How does a small protein grip a surface that is part oily and part charged? The site on our target, an HTH LytTR-type domain-containing protein from Eubacteriales, mixes valines, a proline and tyrosines with histidines, glutamates and arginines. A binder has to cover the greasy groups without leaving the polar ones short of partners.

The target sequence is: MFYFYSEGKKLRLPIKQIIYAEILNHDLYITTNGWGTVHSRMTLAAFLEKMPDNFIRIHHSYVINTDFLMGVGYRECTVAGNVVLPVARGMQKTIEKYFV

Our binder, a 115-residue nanobody, starts as: EVQLVESGGGLVQAGESLRLSCAASGSISRILLMGWYRQPPGKQREGVAAIDRDGEIDYAESVKGRFAISKANAKNTVYLQMNSLRPEDTAVYYCKVIVNFKLYWGQGTQVTVSS

Modelled complex:
């Protein structure tokens, strides 16, 4: 379980259901498989520190759960729900290793 | 919905230049990536160049130093300047964009480089 604050309320969600997280305007948005999209004021770095090893930062604005990684292209990847995210230049070779 | 309009392809001699453009239109709120792929005759589609929303650029090794990608954010348009063209650059060139977390492809434009 991952515990976080959202709009003054303490919430939790199963880490295994987390698909990806996005940082936007100082808020972290976490999209899940079946628990919706939630938000909290925290950094991507702080979020990633609480995640197991299967979570990677693919871009300065995005962290993905590699268990939901469906595909990798040139500077992009696809996660569950056909969500397409940009991949930073320095992360291209790292993310390609999941499709060896 | 998003539509892509590509232009600038054609037939040229080796050593010449072409400039491709791709304009995105429709319901555009967040452009996360713009780029170019190509499909040489009888081969799989391959990445050529990309530029992200922060202006970070990448090129395939085969085109570094010859091709230049740029964008005009106010026009939602990406460009590919292709200099010192070679016969092996012959391909259908495709615009690729990520808009609203969805991938869109242009229709493709033929570039033919004769020796």
């Amino acid at each position: 379980m991952f515990y976080f604050y959202s709009e003054g309320k303490k919430l939790r969600l199963p880490i295994k259901q987390i698909i990806y997280a996005e940082i936007l305007n100082h808020d972290l948005y976490i999209t899940t498989n079946g628990w919706g999209t939630v938000h909290s004021r925290m950094t991507l770095a702080a979020f990633l520190e609480k995640m197991p090893d299967n979570f990677i930062r693919i871009h300065h604005s995005y962290v993905i759960n590699t268990d939901f990684l469906m595909g990798v292209g040139y500077r992009e990847c696809t996660v569950a729900g056909n969500v397409v995210l940009p991949v930073a230049r320095g992360m291209q070779k790292t993310i390609e290793k999941y499709f060896v | 919905e998003v539509q892509l309009v590509e232009s600038g392809g054609g037939l040229v001699q080796a050593g010449e230049s072409l400039r491709l453009s791709c304009a995105a239109s429709g319901s555009i709120s967040r452009i996360l990536l713009m780029g170019w792929y190509r499909q040489p005759p009888g081969k799989q589609r391959e990445g050529v160049a990309a530029i992200d929303r922060d202006g970070e650029i990448d090129y395939a090794e085969s085109v570094k130093g010859r091709f230049a990608i740029s964008k005009a954010n106010a026009k939602n348009t990406v460009y590919l300047q292709m200099n010192s063209l070679r016969p092996e650059d012959t391909a259908v060139y495709y615009c690729k964009v990520i808009v609203n977390f969805k991938l869109y492809w242009g229709q493709g434009t033929q570039v033919t480089v004769s020796s």

Residues are numbered sequentially along each chain, not by an antibody scheme. All structures and binding effects here are computed, not measured. Each step makes one or two mutations in the running best, the leading binder so far.

What is the verdict on Leu103→Phe in CDR3: tighter, looser or the same? Much looser, in the prediction. Leu103 only grazes the target's Glu76 and Val84, yet with phenylalanine the binder has no reliable placement. Such light contact does not explain the loss, though the ring may be too bulky.

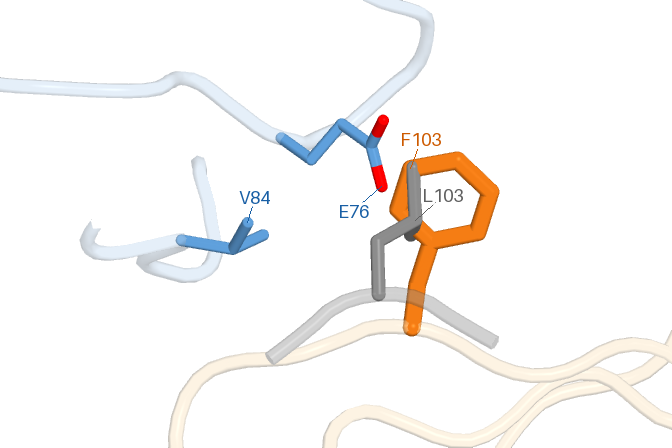
Leu103→Phe near the target's Glu76 and Val84, with the old side chain gray, the new one orange and target residues blue. These views use one predicted model apiece and draw its polar contacts as dashes; the text goes by what most predictions agree on, which may be fewer bonds.

Does Ala50→Lys in CDR2 tend to improve or spoil binding? It is predicted to spoil it badly. The small alanine lies against the target's Arg75, and the lysine variant finds no convincing fit. A long, positive side chain probably both crowds and repels that arginine.

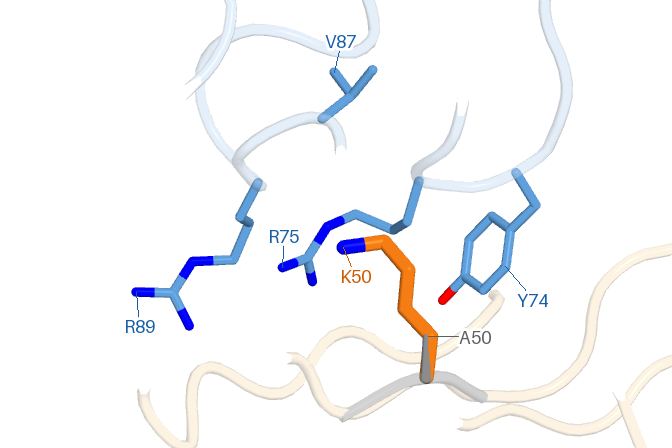
Ala50→Lys, laid onto the earlier design's pose, near the target's Tyr74, Arg75 and Arg89.

If we introduce Leu32→Val in CDR1, should we expect an improvement? No, expect a decline. Both side chains touch the target's Pro86, so no contact obviously disappears. The shorter valine may simply cover that nonpolar ring less well.

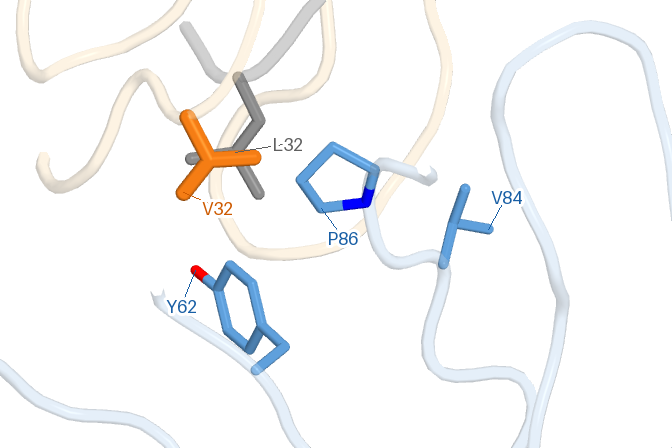
Leu32→Val beside the target's Tyr62, Val84 and Pro86.

Does the Asp52→Phe variant hold the target more tightly than the running best? No, it is predicted to bind far less tightly. Asp52, in CDR2, forms a salt bridge with the target's Arg75. Phenylalanine cannot supply that charge and needs more room, which may be why the complex becomes uncertain.

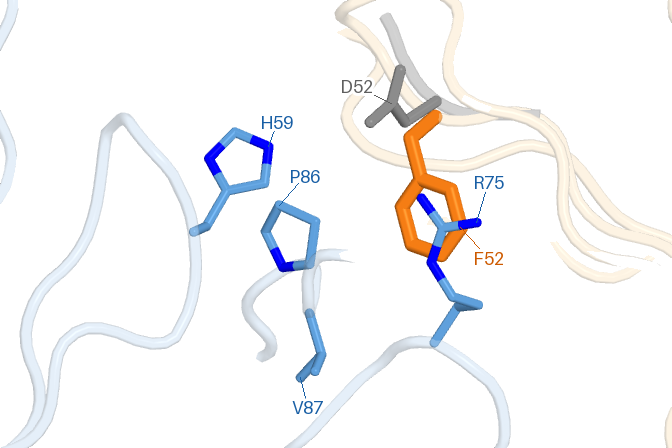
Asp52→Phe, laid onto the earlier design's pose, near the target's His59, Arg75 and Pro86.

How would we describe the impact of Arg30→Asn + Leu32→Arg, both in CDR1? Strongly negative, by the prediction, with no dependable binding arrangement. The pair removes Arg30's salt bridge to the target's Glu22 and puts a charge where leucine met the target's Pro86. Either could be responsible.

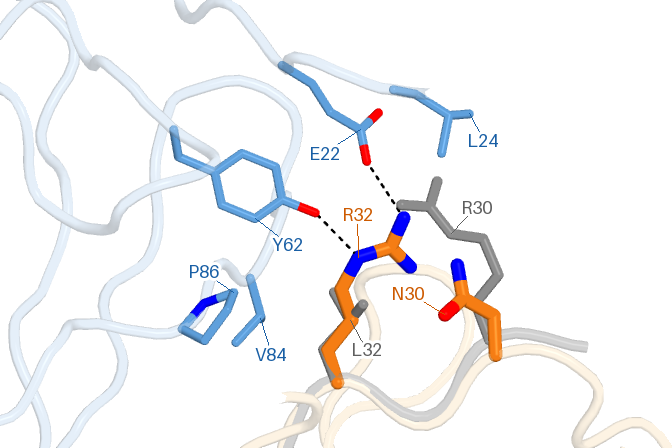
Arg30→Asn + Leu32→Arg near the target's Glu22, Tyr62 and Pro86.

Would swapping the running best for Arg30→Tyr + Val99→Ala help? No, it is a predicted setback. Tyr30 gives up the salt bridge to the target's Glu22 and finds no lasting replacement. Position 99, in CDR3, makes no steady contact before or after, so the lost charge pair is the likelier cause, though alanine could also alter the loop.

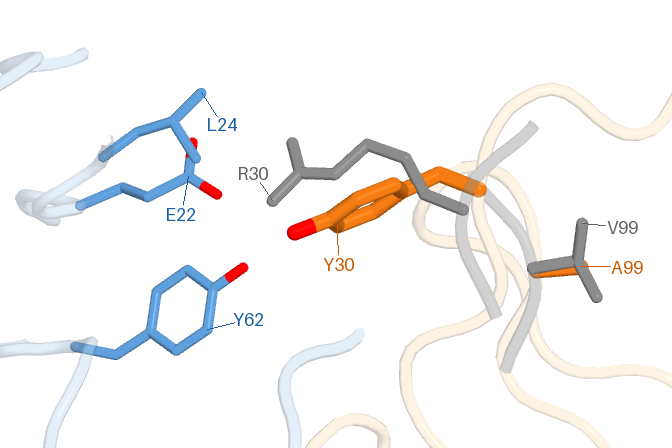
Arg30→Tyr + Val99→Ala, shown with the target's Glu22, Leu24 and Tyr62.

Is Glu56→Met + Phe101→Leu tighter, looser or the same? Looser, as modelled, and the binder's position becomes doubtful. Glu56 in CDR2 only brushes the target's Arg75, while Phe101 in CDR3 rests on the target's Val83 and Leu85 and hydrogen-bonds, backbone to backbone, with its Val84. Losing the ring may loosen that pairing, but the methionine could contribute too.

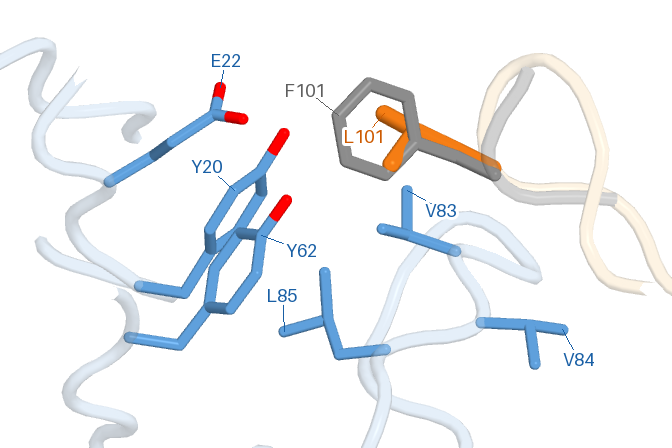
Phe101→Leu near the target's Tyr62, Val83, Val84 and Leu85.

Does Glu56→Asp improve binding or spoil it? It is predicted to improve it, and it joins the running best. Glutamate's glancing contact with the target's Arg75 becomes a salt bridge. The charge is unchanged, so the shorter side chain seems to hold it in a better place.

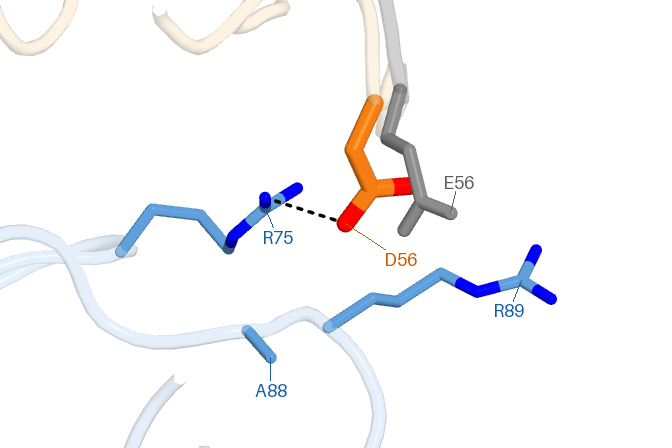
Glu56→Asp beside the target's Arg75, Ala88 and Arg89.

Should we expect a gain from Leu32→Phe + Asp54→Ser? No, a decline is expected. Phe32 still meets the target's Pro86, and the binder's Ile98 gains contact with the target's Glu76. But in CDR2, Ser54 loses aspartate's hydrogen bond and close contact with the target's His60, and neighboring Arg53 lets go of the target's Ser61. Those losses may outweigh the gain.

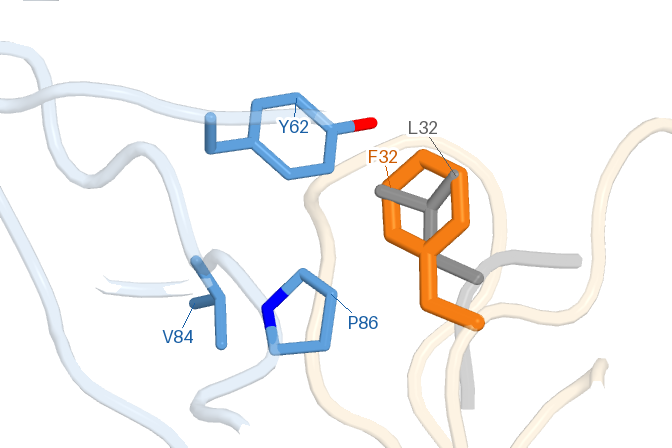
Leu32→Phe near the target's Tyr62, Val84 and Pro86.

Does Leu33→Phe + Ile98→Leu bind more tightly than the running best? No, far less tightly in the model, which cannot place it with confidence. Leu33 in CDR1 leans on the target's Arg75, and Ile98 in CDR3 on its Val84. Both replacements remain hydrophobic, suggesting that shape matters at one or both positions.

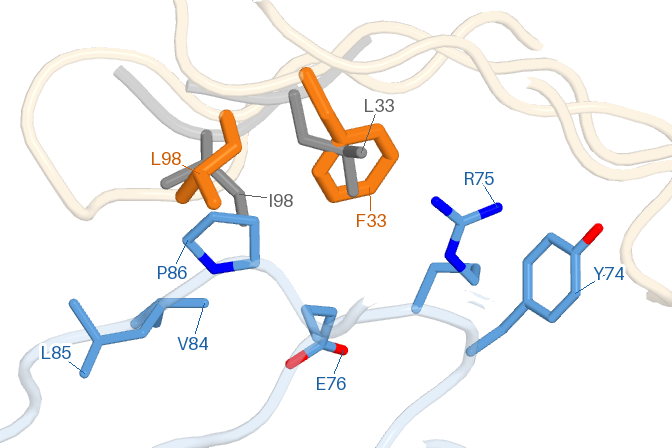
Leu33→Phe + Ile98→Leu near the target's Arg75, Val84 and Pro86.

What is the impact of Asp56→Met + Ile98→Thr? Very negative, the prediction says, and again no clear complex emerges. Methionine cannot keep the salt bridge to the target's Arg75, and threonine offers the target's Val84 a smaller, more polar partner. We cannot separate the two effects.

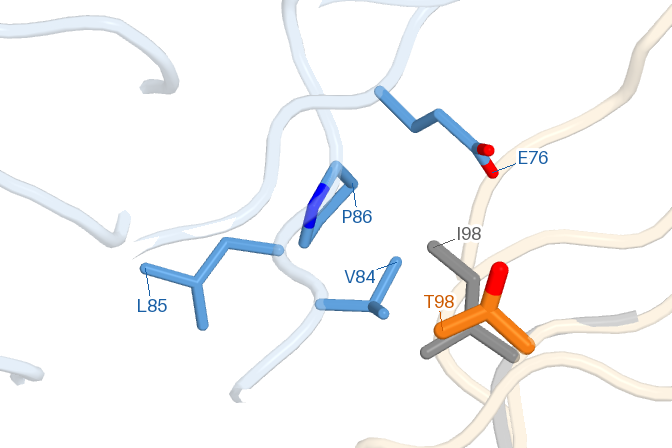
Ile98→Thr near the target's Glu76, Val84 and Pro86.

Would trading the running best for Leu32→Met + Arg53→Phe be an advance? Yes, a predicted improvement, and both mutations stay. Met32 keeps the target's Pro86 and also reaches its Tyr62. Position 53 trades a salt bridge to the target's Glu22 and a hydrogen bond to its Ser61 for ring contacts with its His59, Tyr62 and Pro86. The binder's Lys96 also gains a salt bridge to the target's Glu76. Together, the new side chains seem to cover this patch of rings better.

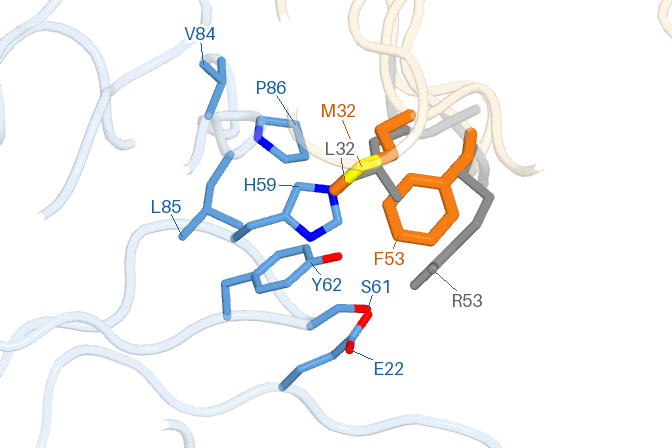
Leu32→Met + Arg53→Phe near the target's His59, Tyr62 and Pro86.

Tighter, looser or the same for Asp54→Glu? About the same, as computed, so aspartate stays. Either acid touches the target's His60 and hydrogen-bonds to it, and the extra length adds no new partner.

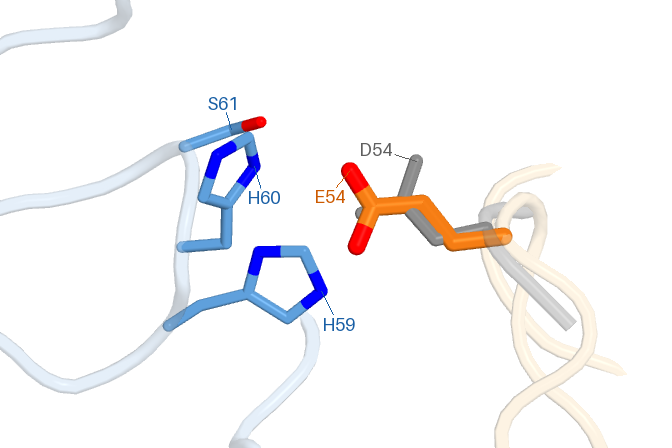
Asp54→Glu beside the target's His59, His60 and Ser61.

Does Asp58→Ser + Lys102→Arg help or harm binding? It is predicted to help, and both are carried forward. In CDR2, Ser58 gives up contact with the target's Arg89 but keeps a hydrogen bond to its Tyr74 and adds one to its Arg75, which the backbone of the binder's Asp56 now bonds to as well. In CDR3, Lys102 merely skimmed the target's Val84, whereas Arg102 hydrogen-bonds to the backbone of its Asn82. Either change could account for the gain.

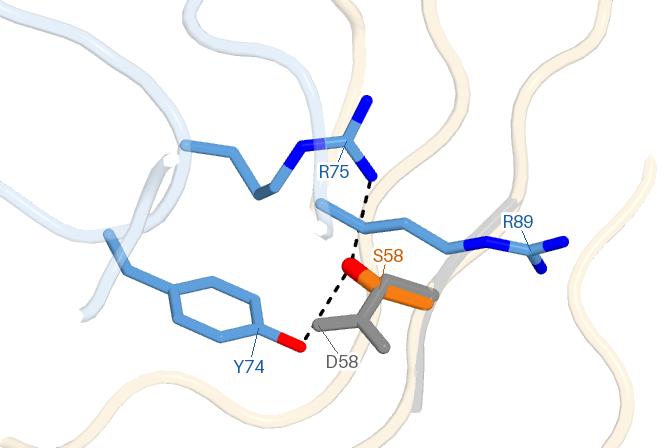
Asp58→Ser near the target's Tyr74, Arg75 and Arg89.

If we introduce Asp54→Glu on this new background, should we expect better? No, expect no meaningful change. Glutamate preserves the contacts with the target's His60 and now touches its His59 too, but that is not enough to displace aspartate.

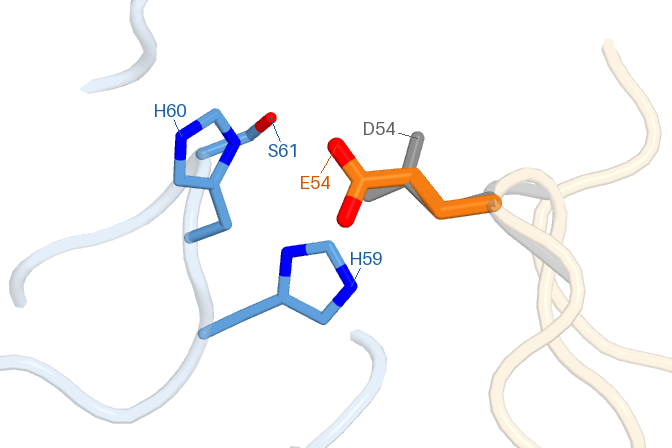
Asp54→Glu with the target's His59, His60 and Ser61.

Does Asp54→Asn + Ser58→Asp grip more tightly than the running best? No, less tightly, according to the prediction. Asn54 only grazes the target's His59, His60 and Ser61. Asp58 regains contact with the target's Arg89 but loses serine's hydrogen bond to its Arg75, while the binder's Asp56 loses its backbone bond to that Arg75 and its close fit against Arg89. Both regions may contribute.

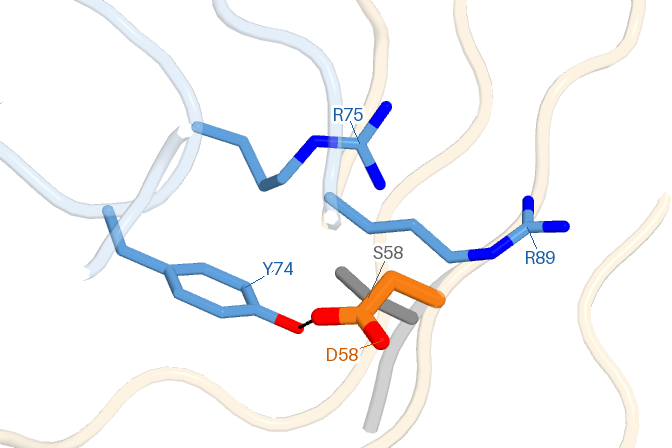
Ser58→Asp near the target's Tyr74, Arg75 and Arg89.

How does Asp54→Ile affect binding? Positively, in the model, and it enters the running best. Isoleucine gives up the hydrogen bond to the target's His60 and nestles against both its His59 and His60. Glutamate touched both without benefit, so the advantage may lie in covering the rings with a nonpolar side chain that is easier to take out of water.

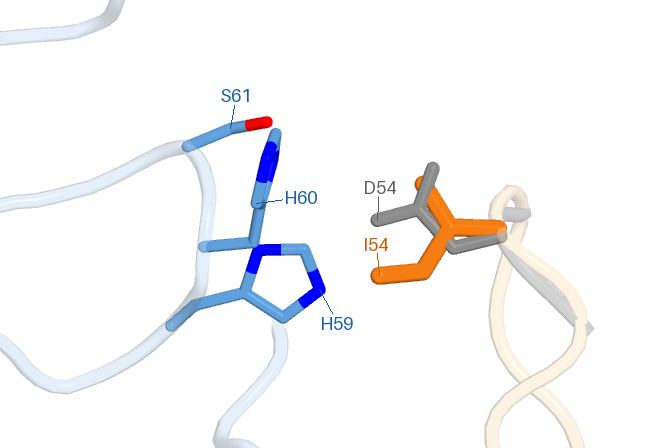
Asp54→Ile beside the target's His59, His60 and Ser61.

Would swapping in Leu33→Asn improve on the running best? No, it is a large predicted setback. Asparagine hydrogen-bonds to the backbone of the target's Arg75 but loses leucine's snug contact with that residue. The binder's Ser58 also loses a backbone bond to the target's Tyr74, and its Ile98 parts from the target's Pro86. Leucine's nonpolar bulk apparently helps seat the surrounding interface.

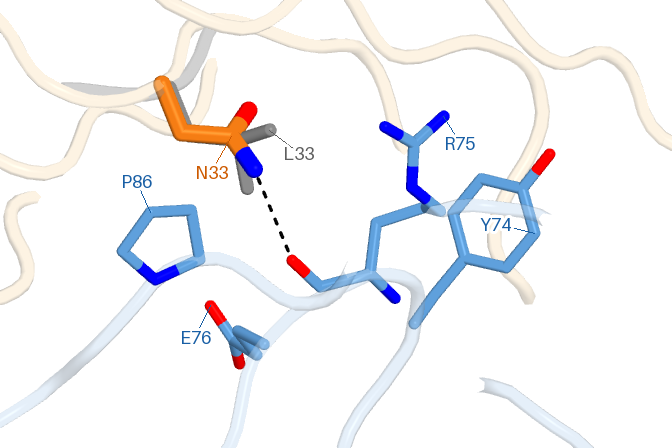
Leu33→Asn near the target's Tyr74, Arg75 and Pro86.

What is the verdict on Phe53→Leu + Ile57→Leu, both in CDR2? Looser, by the prediction. Phe53 lay against the target's His59 and Tyr62, whereas Leu53 hardly reaches His59. Position 57 loses its backbone hydrogen bond to the target's Arg89. The binder's Ser58 picks up contact with that arginine, but its Ile54 leaves both target histidines, suggesting that the loop shifts.

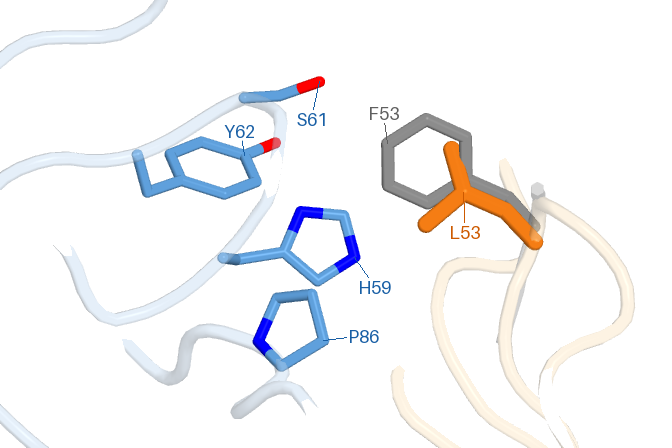
Phe53→Leu near the target's His59, Tyr62 and Pro86.

The best design overall carries Leu32→Met + Arg53→Phe + Asp54→Ile + Glu56→Asp + Asp58→Ser + Lys102→Arg. It is predicted to bind far better than the starting nanobody, with a confidently modelled interface.

Its sequence is: EVQLVESGGGLVQAGESLRLSCAASGSISRIMLMGWYRQPPGKQREGVAAIDFIGDISYAESVKGRFAISKANAKNTVYLQMNSLRPEDTAVYYCKVIVNFRLYWGQGTQVTVSS

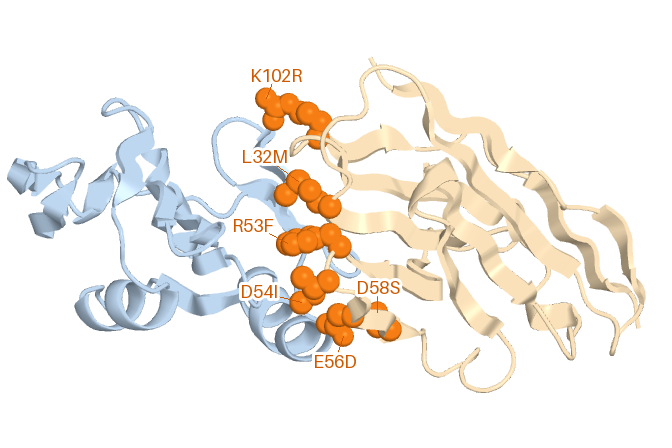
The whole final complex, with the target pale blue, the binder pale orange and the side chains that differ from the start as orange spheres.

So what does this target want? Around its Arg75, the predictions favor short acids at binder positions 52 and 56, a small alanine at 50 and leucine at 33. Serine at 58 suits the neighboring target residue Tyr74, whose backbone also takes hydrogen bonds from the binder's Tyr37, Tyr59 and Lys96. Over the target's His59, His60, Tyr62 and Pro86, they favor nonpolar cover from Met32, Phe53 and Ile54, with Arg30 alongside to pair with the target's Glu22.

Along the target's stretch from Gly81 to Pro86, the favored CDR3 keeps Ile98, Phe101 and Leu103 for hydrophobic contact and Arg102 for bonds to the backbone. Several of these preferences, including those at 30, 32, 53, 58, 98, 101 and 102, rest wholly or partly on paired mutations and are less certain.

The predictions argue against lysine at binder position 50, phenylalanine at 52 or 103, valine at 32 and asparagine at 33. They favor giving the target's Arg75 well-placed acids and snug neighbors, and giving its patch of rings nonpolar side chains large enough to cover it.